Researcher: The target is a Streptomyces peptidoglycan-binding protein: MALVLAAGAPILLDVGTAQAATPTCNTSVSYTTVHGSSTTIPAANRNVSCLLARGNSGNGVKALQLSLNECYGEDLARDGIFGAGTQAALRRAQSQEGQAADGVYGPRTRDALHWRVAGFACDRVNGPG

The starting design is a 66-residue minibinder: NPYYYPPPNPRARRKMIRRIRRALFGIDDGDGDADDDDALDAETRNLSPQARRDALALLRRLEALQ

Predicted structure:
Amino acid sequence: MALVLAAGAPILLDVGTAQAATPTCNTSVSYTTVHGSSTTIPAANRNVSCLLARGNSGNGVKALQLSLNECYGEDLARDGIFGAGTQAALRRAQSQEGQAADGVYGPRTRDALHWRVAGFACDRVNGPG
Amino acid sequence: NPYYYPPPNPRARRKMIRRIRRALFGIDDGDGDADDDDALDAETRNLSPQARRDALALLRRLEALQ
């Protein structure tokens, strides 16, 4: 009874309230699109529920930049550096897809964007929350 | 099948039309846009016969949407 507190219940609750536990995307992975093609999306290792924002870098940013260029008509250098140009491009894509245009990539934006599929196509993914 | 999923954005569709025309016919519209990408063009340099047919069908769909 008195050790309910030692069961770490606050720790479990803090997971839900510690929203900052979502990792930064540091790489990219292949992912199946909603119509069965393959695309490349940002990931933290193998976890596609990750964040990118101004100041981040890496292959996840490169994957995002590729799709912003090919599916949203942007002209970004695919340098893997999330700078002002990438932020502005992301905001435009978010606005086109009915999202809050905050310039921050996360799971909601992941599922809202169209992603470049090899060849000449764009398609969405339906990832985990 | 990529032919089902055209880019959702008119500017992106125009860029895709240029890429398809380069891949199929060697045509460069010459708009000087810095968004051309040699690595992506290399992906489509040697399309299979089926991929060429799919690309042509997609091109026709994109042009009809313009």

Where do they meet?

Modeller: All three binder helices gather around target F120, a loop aromatic. Binder K15, R19, D37 and E43 form salt bridges with target D75, E70, R78 and R116, respectively. Every structure and binding effect discussed here is computed, not measured.

Researcher: What does D33T+E43D do?

Modeller: Predicted binding is about unchanged, so the starting design remains the running best. Binder loop position 33 has no stable contact either way. In helix 2, the shorter D43 keeps the bridge to target R116 and rests against it and A118, suggesting either acid serves.

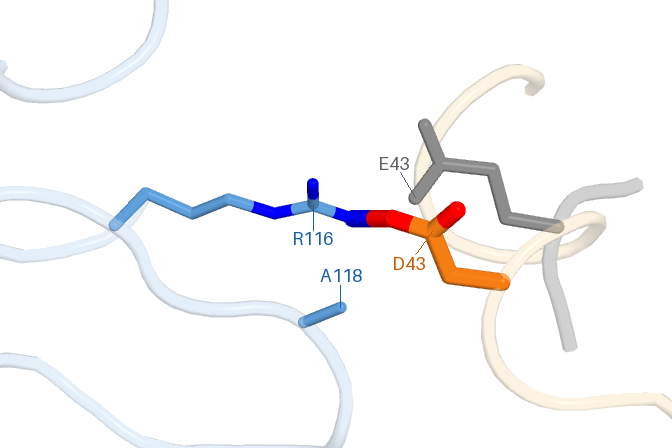
E43D beside target R116 and A118, with the old side chain gray, the new orange and target residues blue. These views use one predicted model apiece and draw its polar contacts as dashes; some don't hold up in repeat predictions, and the text doesn't count them.

Researcher: And P7Y+T44E?

Modeller: The calculation has no real preference, so neither is kept. Binder Y7 grazes target F120 and C122. In helix 2, E44 retains contact with target F120, hydrogen-bonds to G119's backbone and pairs with R116. Binder D41 also gains a bridge to that arginine while E43 loses its own, so the changes may offset.

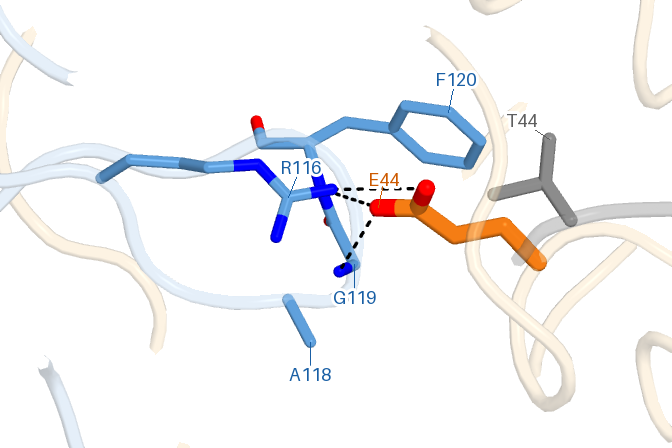
T44E with target R116, A118, G119 and F120.

Researcher: What about Y5W, in the binder's opening loop?

Modeller: It is predicted to bind about equally, and tyrosine stays. The larger ring lies against target H114 instead of C122, apparently an even exchange.

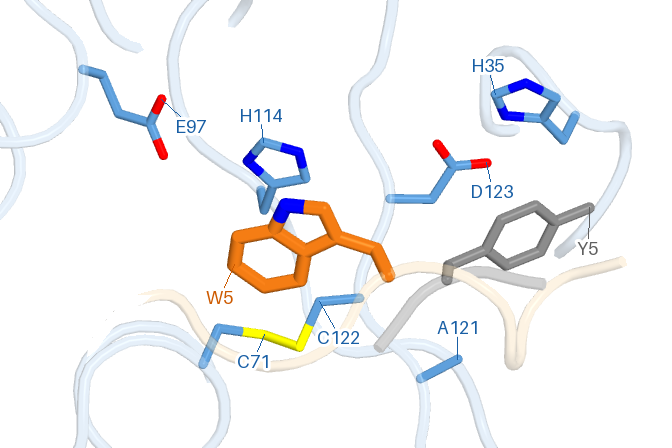
Y5W amid target residues including H114 and C122.

Researcher: How does P6I+A39E fare?

Modeller: It is strongly favored by the calculation and becomes the running best. Binder P6 only brushes target C122, and neither I6 in the loop nor E39 in helix 2 holds a contact. Nearby, binder Y5 gains a hydrogen bond to target Q96 and packing against H114, while binder P8 also meets that glutamine. The loop may settle better, but neither replacement can be credited alone.

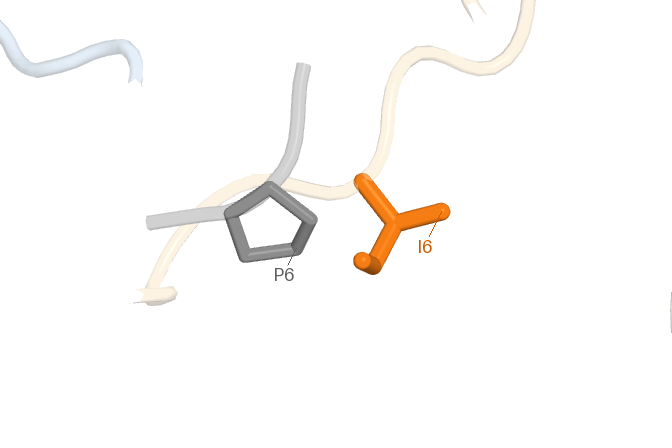
P6I, with no target residue near enough to draw.

Researcher: From there, Y5K?

Modeller: It is predicted to bind much more weakly. Lysine reaches target Y72 and E97 but gives up tyrosine's contacts with Q96, H114 and C122. Binder N9 and R11 also lose hydrogen bonds to the target backbone. The new salt bridge to target E97 seems poor compensation.

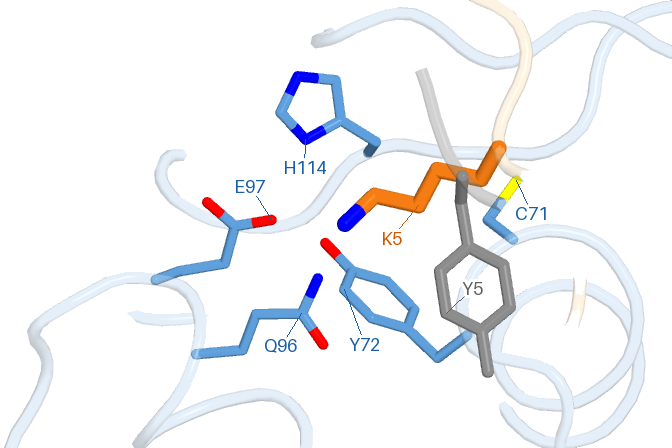
Y5K near target Y72, Q96, E97 and H114, with the old binder laid onto the new pose.

Researcher: What happens with A12T in helix 1?

Modeller: The calculation disfavors it. Alanine sits against target Y72; threonine adds a hydrogen bond to that residue's backbone and touches target G73. However, binder N9 loses its own bond to that backbone, so the added bulk may displace a useful neighbor.

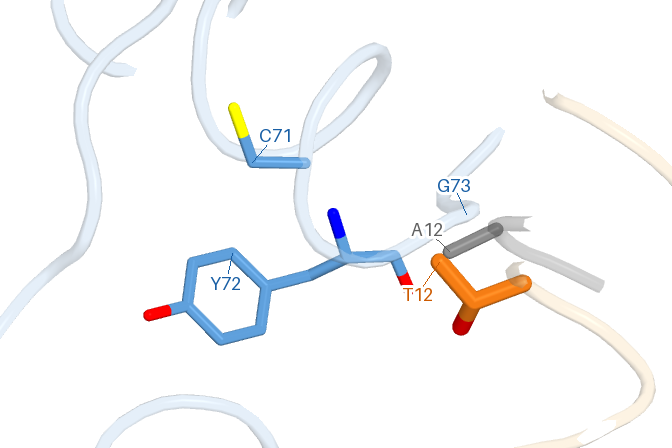
A12T beside target C71, Y72 and G73.

Researcher: And L40Q+A55Y, in helices 2 and 3?

Modeller: Predicted binding is weaker. Binder position 40 leaves target L66 for F120, and binder Y55 reaches target G119 as well as F120. Binder D36 takes over from D37 in pairing with target R78, but approaches the acidic E70. Lost hydrophobic packing or repulsion could be responsible; the replacements' effects cannot be separated.

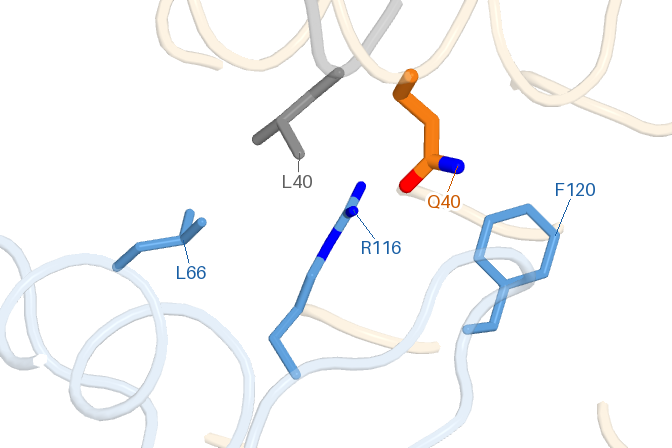
L40Q with target L66, R116 and F120.

Researcher: What comes of the round with Y3T+N9E?

Modeller: The pair is heavily disfavored by the calculation. In the binder's loop, position 3 loses its packing against target F120 and A121, and position 9 its hydrogen bond to target Y72's backbone. Both new residues make only glancing contacts, and either loss could matter.

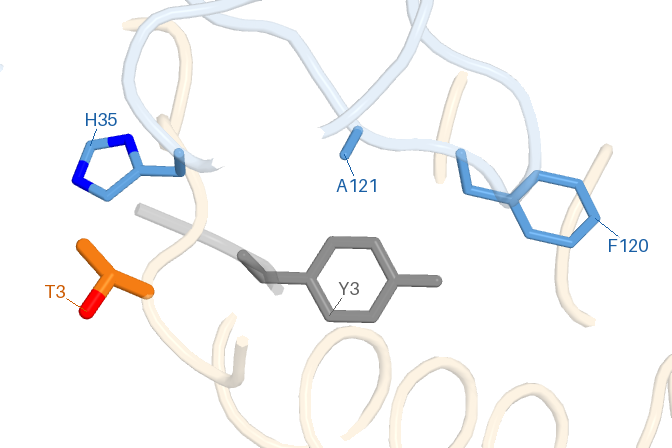
Y3T near target H35, F120 and A121.

Researcher: How about K15R in helix 1?

Modeller: Computed binding hardly moves, and lysine stays. Arginine preserves the hydrogen bonds to the backbone of target N69 and E74 and the bridge to D75. It adds a bridge to target E70, but binder R19 stops packing there, perhaps cancelling the gain.

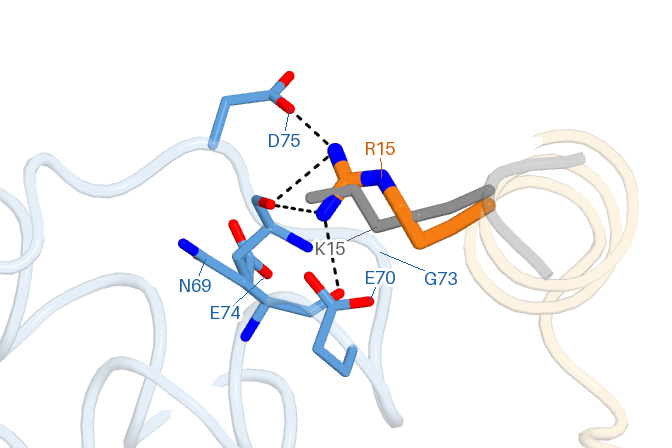
K15R with target N69, E70, G73, E74 and D75.

Researcher: And Y3D+P10A?

Modeller: That design is predicted to bind more weakly. Binder position 10, in helix 1, has no lasting contact before or after. Aspartate at 3 forfeits the ring's contacts with target F120 and A121 and merely skims H35. This again suggests the tyrosine matters, without isolating it.

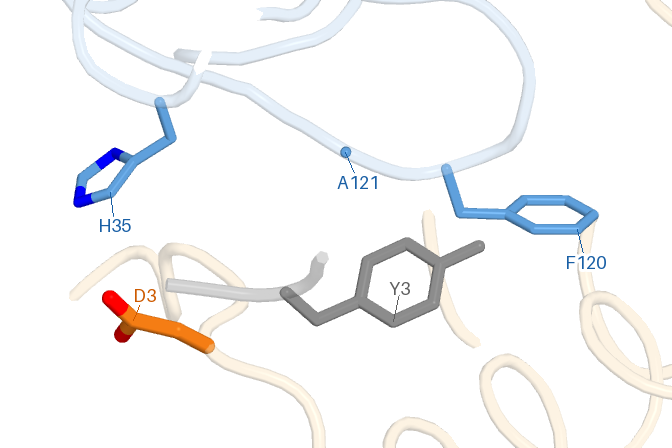
Y3D near target H35, F120 and A121.

Researcher: What does K15H do?

Modeller: It is predicted to bind more tightly and becomes the running best. Histidine trades lysine's contacts with target N69, E74 and D75 for a hydrogen bond to E70, against which it still packs. Binder R11 switches its bridge from target D75 to E74, though it nears the positive R92. The ring's fit and this rearrangement may together explain the gain.

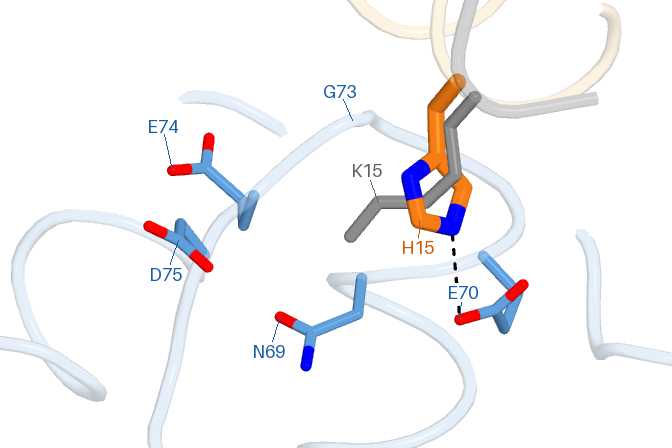
K15H with target N69, E70, G73, E74 and D75.

Researcher: On that background, Y4F+R19I?

Modeller: The calculation strongly disfavors it. Without its hydroxyl, binder residue 4 no longer holds against target H35. In helix 1, I19 still touches target F120 but cannot pair with E70, and binder R11 loses its bridge to target E74. Lost charge pairing is a plausible cause, though Y4F may contribute.

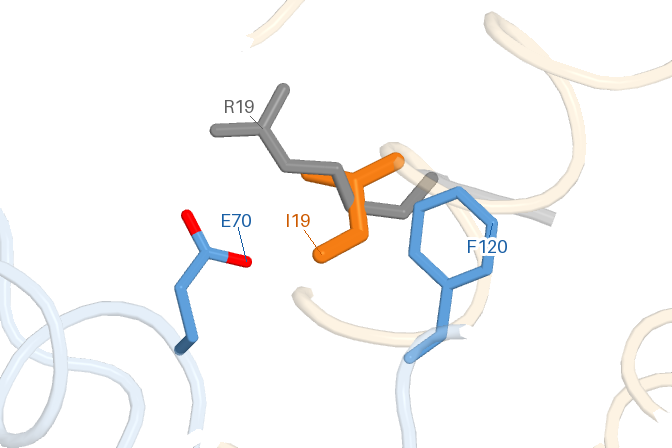
R19I beside target E70 and F120.

Researcher: And H15N?

Modeller: Predicted binding is far weaker. Asparagine loses the hydrogen bond and packing with target E70, only brushing N69, and the binder shifts position. Lysine, arginine and histidine all reach that glutamate, so asparagine may be too small.

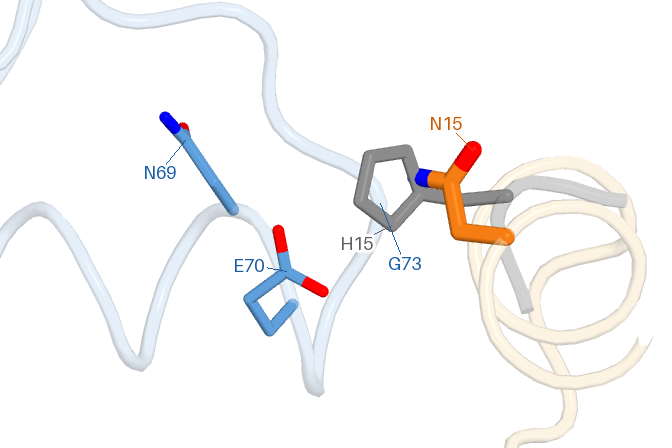
H15N near target N69, E70 and G73.

Researcher: What about R11S, also in helix 1?

Modeller: It is sharply disfavored by the calculation. Serine keeps the hydrogen bond to target G73's backbone but loses the packing there and the bridge to E74. Binder Y3 and Y4 shed contacts too. Arginine's reach and charge appear to matter beyond that hydrogen bond.

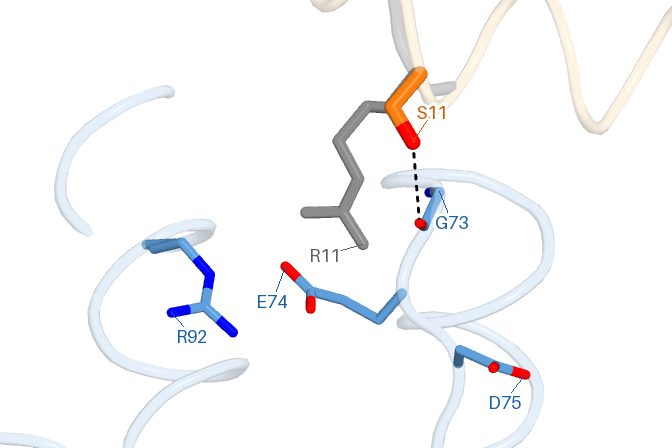
R11S with target G73, E74, D75 and R92.

Researcher: How does L58V in helix 3 fare?

Modeller: It is expected to bind more weakly. Leucine just reaches target F120, and the shorter valine does not. So faint a contact hardly explains the result, but binder Y3 also leaves target F120 and A121, suggesting an indirect effect.

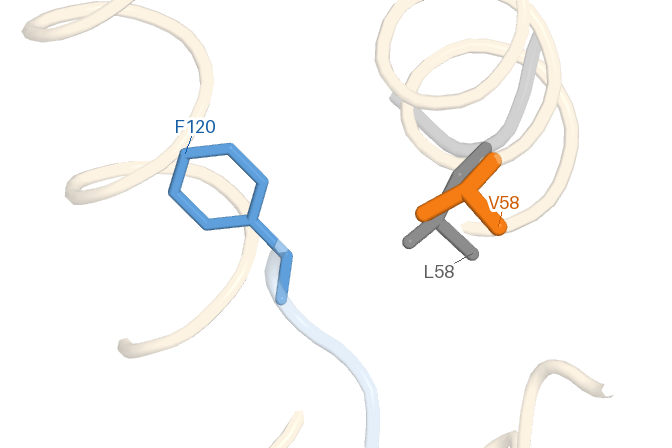
L58V near target F120.

Researcher: And A12N?

Modeller: It is predicted to bind much more weakly. Asparagine still lies against target Y72, but binder N9 loses its hydrogen bond there, as with threonine, and binder Y3 and Y4 lose contacts. Both larger residues seem to unsettle the neighboring loop.

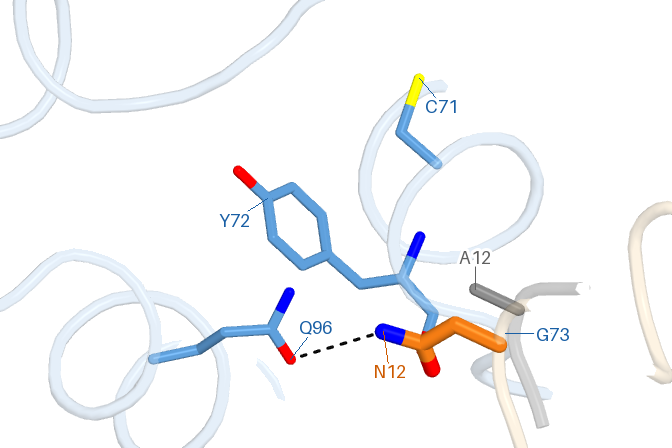
A12N beside target C71, Y72, G73 and Q96.

Researcher: Which design is best overall?

Modeller: The one carrying P6I+K15H+A39E, with a confidently modelled interface, is predicted to bind far more tightly than the start: NPYYYIPPNPRARRHMIRRIRRALFGIDDGDGDADDDDELDAETRNLSPQARRDALALLRRLEALQ

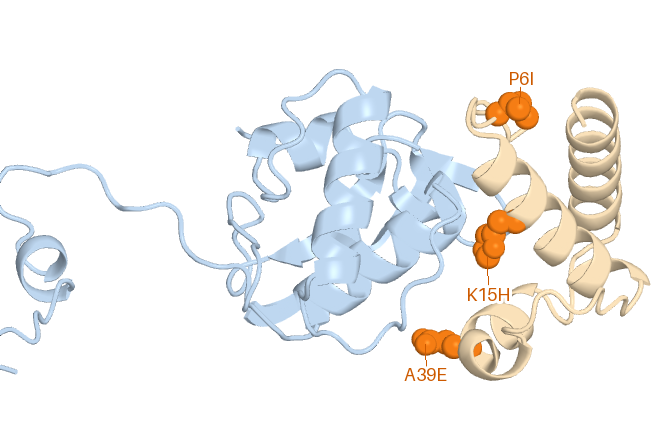
The final complex, with the target pale blue, the binder pale orange and the side chains of P6I+K15H+A39E as orange spheres.

Researcher: What does this target want from a binder?

Modeller: The predictions favor surrounding target F120 with nonpolar surface, supplied by binder Y3, R19, I20, A23, T44, L47 and A55. Along helix 1, they favor arginines at 11 and 19 to pair with target E74 and E70, histidine at 15 to hydrogen-bond with the latter, and a small alanine at 12. In helix 2, either acid at 43 appears to suit target R116.

They also favor binder I6 and E39 together, and a well-seated opening loop, with an aromatic at 5 and N9 bonded to target Y72's backbone. They argue against enlarging binder position 12, shortening 11 or 58, placing asparagine at 15, or exchanging the loop's rings at 3 and 5 for small or charged side chains. An added contact tends not to help predicted binding when neighbors lose theirs.